The starting design is a 114-residue nanobody modelled against a Roadblock/LC7 domain-containing protein from Nitrosopumilus sp. All structures and effects on binding described here come from computation, not experiment.

Target: MSEEEHYKLSENIMNLDSGIRFVTIIGNQGQMLYRGKRENIENYLDLYDQKLSAEHVLKSWKIRKEFEDAIGKTKFVMAQYEKIRRYTIPIDENRLLYITTEPNLSNNSFIQNIRDLIETFKKTP

Starting nanobody: QVQLQESGGGLVQAGGSLRLSCAASGSGFSLDLIGWYRQAPGKQREFVAISFKDVTNSAGSVKGRFTISRDNAKNTVYLQMNSLEPEDTAVYYCNVDTIEGSYWGQGTQVTVSA

Backbone model:
């Protein structure tokens, strides 16, 4: 997936819901492949803490993989904070989607809609 | 490949309405994910509305005035534009994005007169 493809996927995700604040794609070696931010929102984390947070997401994902033989593959992770909600969803074996939203974004189908959008984007017409 | 054809543009007075259509042909719409964008002269293209399965959303500047809908039997997506303002004047494009590329229609001109 090229830089343009990461942009297109991320922009389609961002456009699905006005409560989505950031869409980031992280490679399996910690590289920031793409980061999109909704305009006119406040950054709660500075640049250093944003980088640290992304590194923690990747590290946590790798630790979870150690248990996959026993309990199956991790399908997603959600972290609920007072000011934001955060989702980690695999795009494929080498890339993680890392979404930050408003803390009360409603829609119990949100994760499944994002997973379905990723698969739809990856289909050849 | 997907081929997209917009229609329904034209000249309309402020406060009026238009309904744009985007018809897909070829191997089918990537029917679950389609967007509307617009570009006014001298400006960058901007997002207008998106449809994905049962989910729809629109840009803040058109929210409440523009509604996206679809007719899967006709492989067609619609943009209903109400309460049009001169600032809505632009070429409107429908779009499908896939891993292999961005597919755009030719565009349809919408002109809103004061």
């Amino acid at each position: 997936m090229s830089e343009e493809e990461h942009y297109k996927l991320s922009e389609n995700i961002m456009n699905l819901d006005s409560g989505i604040r950031f869409v980031t794609i992280i490679g399996n070696q910690g590289q920031m492949l793409y980061r999109g931010k909704r305009e006119n929102i406040e950054n709660y984390l500075d640049l250093y803490d944003q980088k640290l947070s992304a590194e923690h997401v990747l590290k946590s994902w790798k630790i979870r993989k150690e248990f996959e033989d026993a309990i199956g593959k991790t399908k997603f992770v959600m972290a609920q904070y007072e000011k934001i909600r955060r989702y980690t969803i695999p795009i494929d074996e080498n890339r993680l989607l890392y979404i930050t939203t408003e803390p009360n974004l409603s829609n119990n189908s949100f994760i499944q809609n994002i997973r379905d959008l990723i698969e739809t984007f990856k289909k050849t017409p | 490949q997907v081929q997209l054809q917009e229609s329904g543009g034209g000249l309309v007075q402020a406060g009026g309405s238009l309904r744009l259509s985007c018809a897909a042909s070829g191997s089918g719409f990537s029917l679950d994910l389609i967007g509307w964008y617009r570009q006014a002269p001298g400006k960058q293209r901007e997002f207008v509305a998106i449809s994905f399965k049962d989910v729809t959303n629109s840009a803040g500047s058109v929210k409440g005035r523009f509604t996206i809908s679809r007719d899967n039997a006709k492989n067609t997506v619609y943009l209903q534009m109400n309460s049009l303002e001169p600032e809505d004047t632009a070429v409107y494009y429908c779009n499908v994005d896939t891993i292999e590329g961005s597919y755009w229609g030719q565009g349809t001109q919408v002109t809103v007169s004061a």

Numbering runs sequentially along each chain and follows no antibody scheme. The nanobody sits across two helical stretches of the target and their adjoining loops. Its CDR2 residues I50, F52 and N57 surround target L16, with F52 extending to N113, D116, L117 and T120. L33 in CDR1 bridges target N12 and L117. In CDR3, D97 hydrogen-bonds to target N12, while I99 and E100 follow the target's C-terminal tail. This design is the first parent, the best design so far, on which variants are built and against which they are compared.

With I50→L, predicted affinity falls. The CDR2 leucine keeps target N15 and L16 but loses N12, and binder K53 leaves target D116. The two side chains are equally large and hydrophobic, so the position of the branch probably matters.

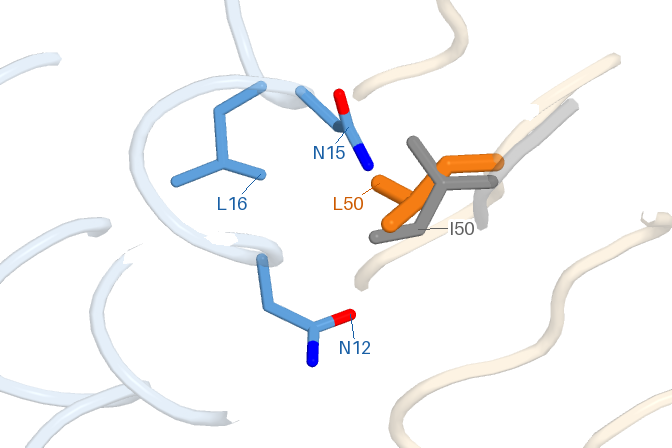
I50→L beside target N12, N15 and L16, with the old side chain gray, the new one orange and target residues blue. Here and below, any dashes link polar atoms that lie close in one sampled model; the text goes by what most predictions agree on, which may be fewer bonds.

Combining N57→Y, E100→L and S102→Q gives a large predicted loss. In the parent, N57 hydrogen-bonds to the backbone of target N15, E100 hydrogen-bonds to T124, and S102 in CDR3 grazes K8. The variant cannot be placed reliably, and no single change can be blamed.

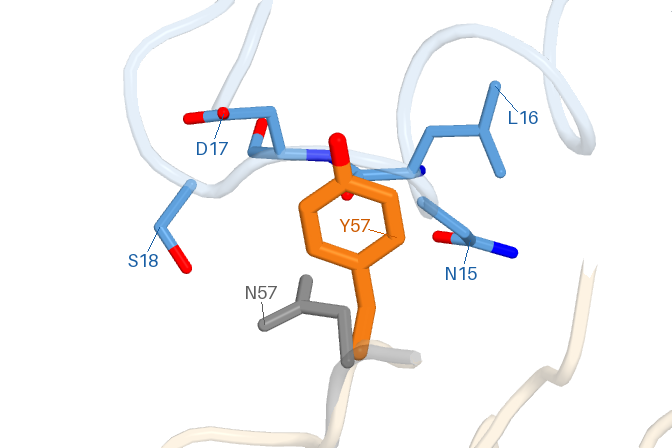
N57→Y laid onto the parent's pose, near target N15, L16, D17 and S18.

S27→L, F52→E and E100→T together weaken the modelled interaction. The nanobody adopts a different pose, in which E52 forms a salt bridge with target R35 and touches L47. T100 brushes target Q29 and Q31, and L27 in CDR1 loses serine's faint contact with P125. A charge may suit the hydrophobic patch under F52 poorly, though that change is not isolated.

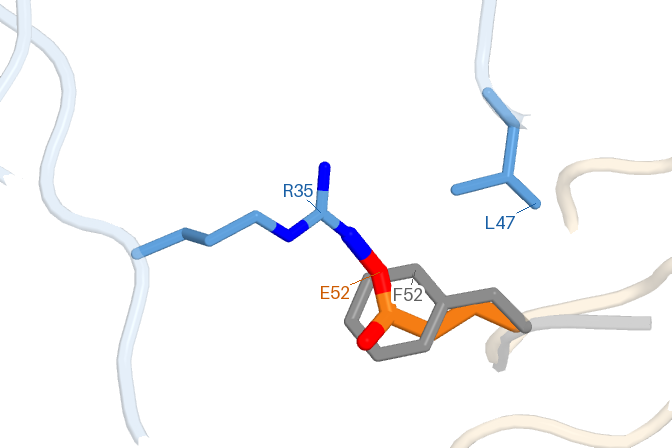
F52→E with target R35 and L47, the parent laid onto the new pose.

The variant carrying I50→Y, I99→R and E100→D is much less likely to bind, by the model. No dependable pose emerges. It puts a bulky ring where I50 meets target N12, N15 and L16, adds charge beside F121, and shortens the side chain that reaches T124. Any of these could contribute.

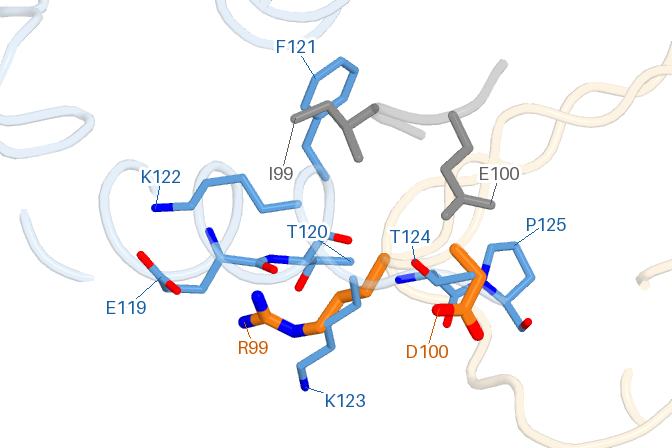
I99→R and E100→D laid onto the parent's pose, along target E119 to P125.

N57→D, G101→L and S102→L are predicted to be highly damaging in combination. The binding arrangement becomes uncertain. Aspartate lacks the amide with which N57 can donate a hydrogen bond to the target backbone, and the CDR3 leucines add bulk where small residues skim target K8.

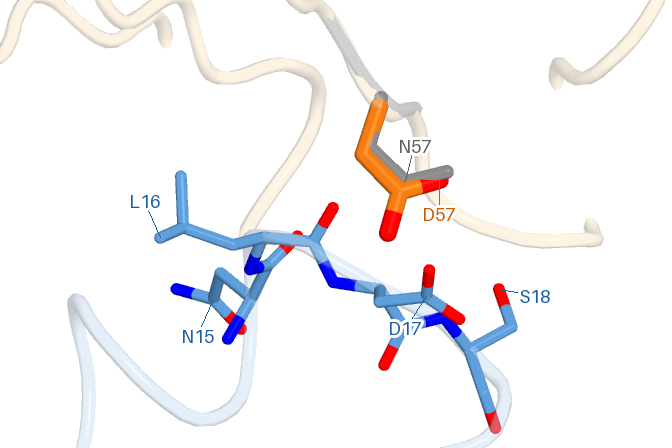
N57→D laid onto the parent's pose, near target N15, L16, D17 and S18.

I99→P is predicted to be tolerated, with little difference either way. Isoleucine lies against target F121 and K122 and shares a backbone hydrogen bond with F121. Proline loses that bond and only skims E119, T120, K122 and K123, while binder L33 gains contact with F121, perhaps compensating. The change is not retained.

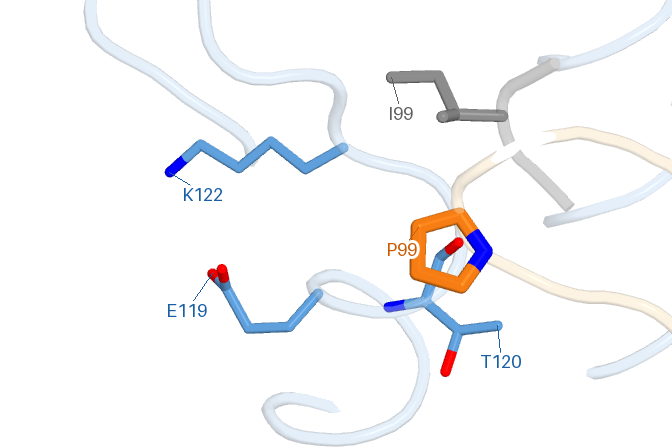
I99→P with target E119, T120 and K122, the parent laid onto the new pose.

Predicted affinity falls sharply with S27→N, K53→R and N57→T. The parent residues contact target P125 (faintly), D116, and N15 and L16, respectively. Although each replacement is polar, the model finds no reliable placement, leaving the cause unresolved.

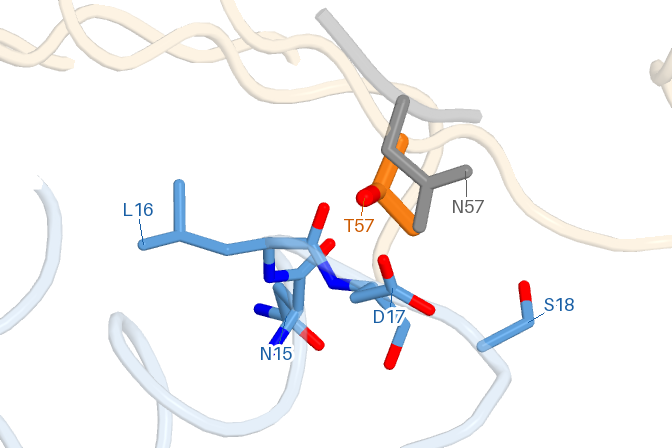
N57→T laid onto the parent's pose, near target N15, L16, D17 and S18.

N57→S alone produces a predicted loss. Serine preserves both the hydrogen bond to the backbone of target N15 and the contact with L16. The contacts therefore do not explain the result, although asparagine's longer amide may fit more closely.

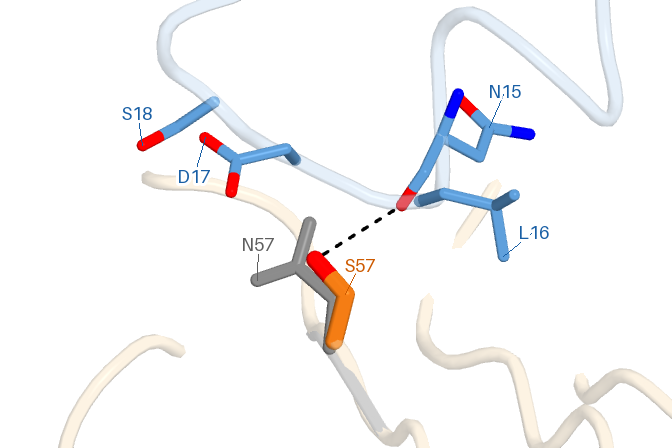
N57→S beside target N15, L16, D17 and S18.

With E100→R, the modelled interaction gets stronger. The CDR3 arginine gives up glutamate's hydrogen bond to target T124 but lies along both T124 and P125. Binder F29 also reaches P125 and framework Y37 hydrogen-bonds to target N15, while K53 loses D116. A long side chain may follow the tail better, and a positive charge could suit the nearby C-terminus. This variant becomes the parent.

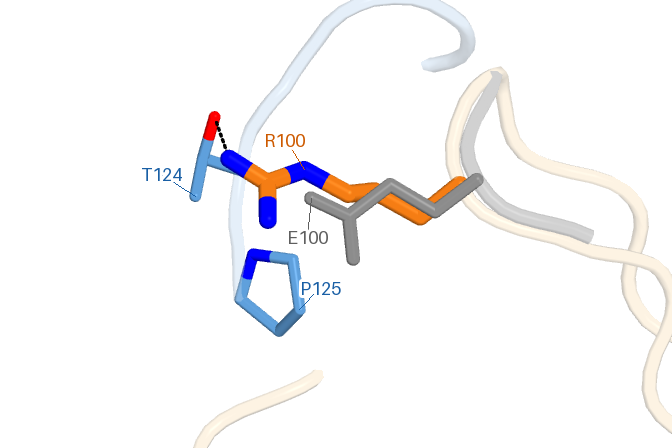
E100→R beside target T124 and P125.

V55→A is predicted to be strongly damaging. Both residues touch target L16 from CDR2, so the contact pattern offers no explanation. Valine's extra methyl groups may cover the leucine more fully or support the loop.

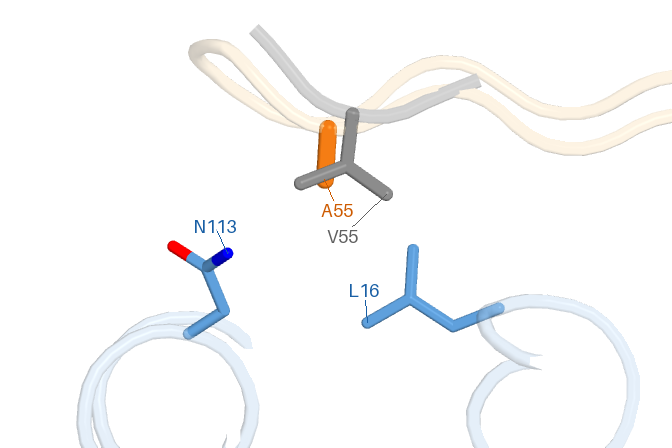
V55→A beside target L16 and N113.

F52→M, N57→W and R100→T together bring a steep fall in predicted affinity. The complex has no trustworthy pose. The changes remove the ring spanning target L16 and L117, the amide that in this parent hydrogen-bonds to both N15 and S18, and the arginine along the tail. Their separate effects are unknown.

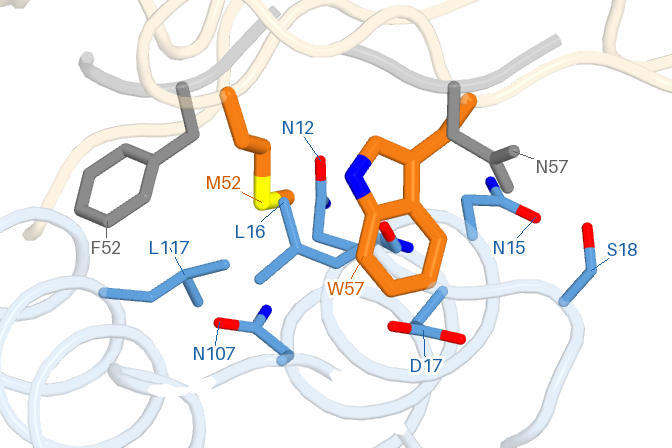
F52→M and N57→W laid onto the parent's pose, with target N12, N15 to S18, N107 and L117.

After L33→Q, the nanobody is far less likely to bind, by the model. Leucine fits between target N12 and L117, whereas the glutamine variant cannot be positioned with confidence. A polar amide is probably a poor partner for hydrophobic L117.

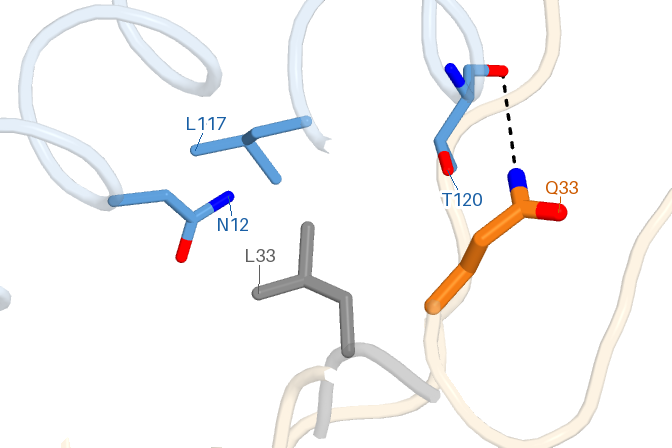
L33→Q near target N12, L117 and T120.

D32→R makes the modelled interaction much weaker. The CDR1 aspartate only brushes target T120, while arginine presses against it and hydrogen-bonds to its backbone. However, the pose shifts, and binder F29 and F52 lose target P125 and T120, respectively. Accommodating the longer side chain seems to cost more than its new bond returns.

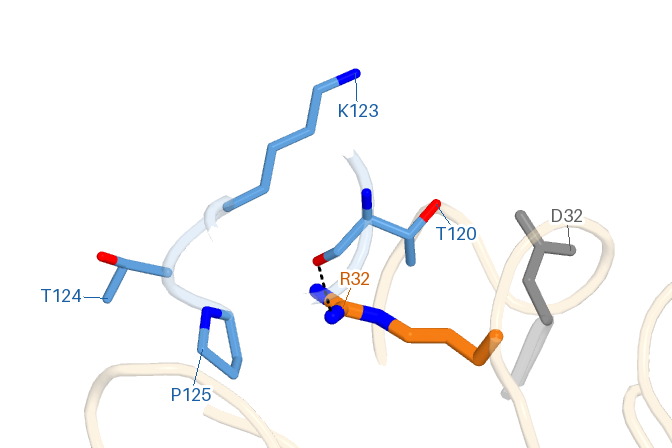
D32→R near target T120, K123, T124 and P125.

For I99→F, the predicted loss is large. In this parent, isoleucine contacts target M1, E5, F121 and K122 and keeps its backbone bond to F121. Phenylalanine instead rests on K123 with a backbone hydrogen bond to T124, and binder F29 loses P125. Since proline was tolerated in the earlier parent, the ring's bulk is a likelier cause than the lost bond.

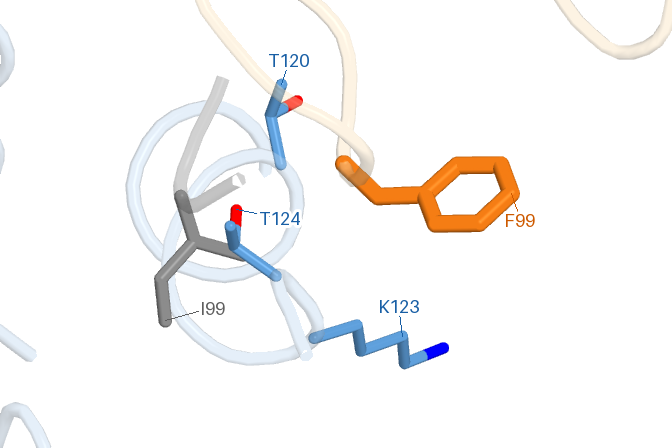
I99→F with target T120, K123 and T124, the parent laid onto the new pose.

I50→R lowers predicted affinity substantially. Arginine hydrogen-bonds to target N12 but gives up N15. Around it, binder L33 moves from target N12 to T120, Y37 switches its hydrogen bond from N15 to E11, K53 bonds to N113, and N57 loses L16. The new polar contacts apparently cannot replace the fit of a compact hydrophobic residue.

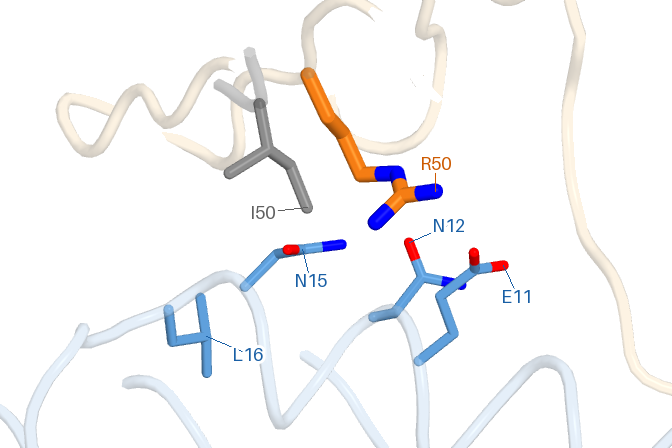
I50→R beside target E11, N12, N15 and L16.

I50→L, now in the R100 parent, is predicted to be very damaging. Leucine touches target N15 and L16 but again misses N12. The contacts of binder F29 with target P125 and of Y37 with N15 also disappear. Losses in both backgrounds suggest a preference for isoleucine's shape.

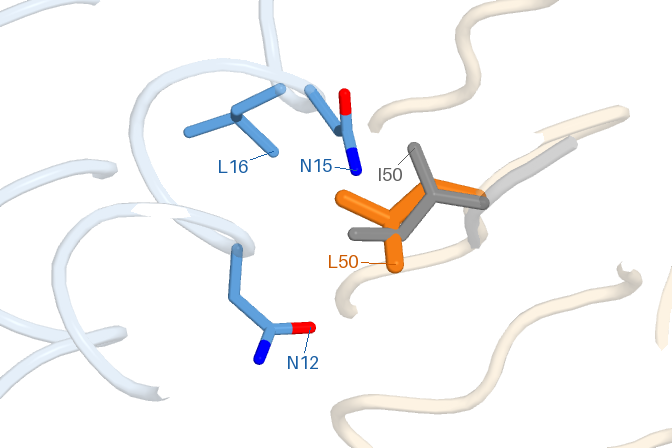
I50→L in the R100 background, beside target N12, N15 and L16.

L33→V, I34→V and T98→S together yield a predicted gain. The smaller V33 touches target N12 and L117 only lightly, position 34 has no consistent target contact before or after, and position 98 trades a faint contact with F121 for one with T120. Elsewhere, binder Y37 settles against target E11, and K53 and N95 hydrogen-bond to N113 and K8, respectively. Binder F29 loses target P125, Y37 its bond to N15, and F52 its contact with T120. Trimming these side chains may let the nanobody seat differently, but no change can be credited individually. All three are carried forward.

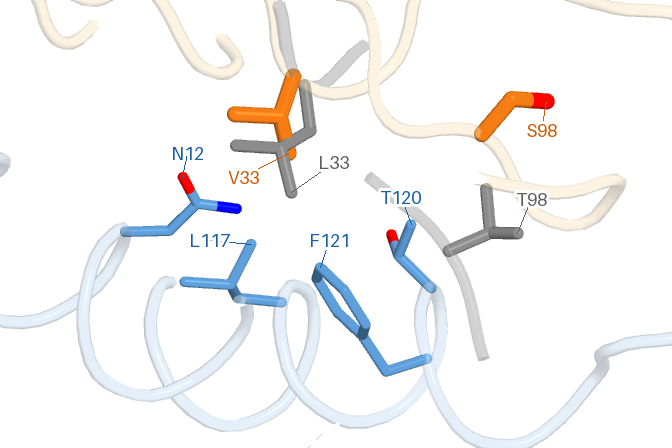
L33→V and T98→S near target N12, L117, T120 and F121.

The best design overall thus carries L33→V, I34→V, T98→S and E100→R. Its interface is modelled with confidence, and its predicted affinity is far above that of the start.

Final nanobody: QVQLQESGGGLVQAGGSLRLSCAASGSGFSLDVVGWYRQAPGKQREFVAISFKDVTNSAGSVKGRFTISRDNAKNTVYLQMNSLEPEDTAVYYCNVDSIRGSYWGQGTQVTVSA

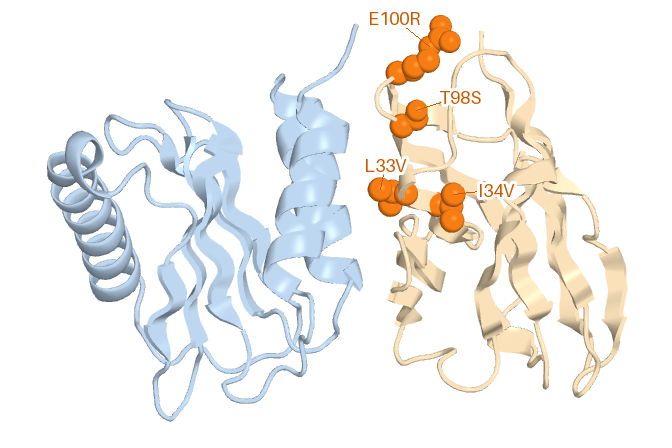
The final complex, with the target pale blue, the nanobody pale orange and side chains that differ from the start as orange spheres.

The predictions favor a closely fitted CDR2 around target N12, N15 and L16: isoleucine at binder position 50, valine at 55, and asparagine at 57 bonding to the N15 backbone. F52 supplies an aromatic face to target N113, D116 and L117, although it was never changed alone. Polar contacts flank this center, with binder K53 forming a salt bridge to target D116, D97 pairing with K8 and hydrogen-bonding to N12, and N95 also bonding to K8. Framework Y37 and F47 cover target E11 and N15.

Toward the target's L117 and tail, the model favors an aliphatic residue at binder position 33, aspartate over arginine at 32, and a compact residue at 99. Arginine is preferred to glutamate at 100, though it is not among the main contacts of the final complex. The predictions argue against glutamine at 33, leucine or arginine at 50, smaller side chains at 55 or 57, and phenylalanine at 99. On this surface, an added hydrogen bond is not expected to help if the surrounding fit is disturbed to make it.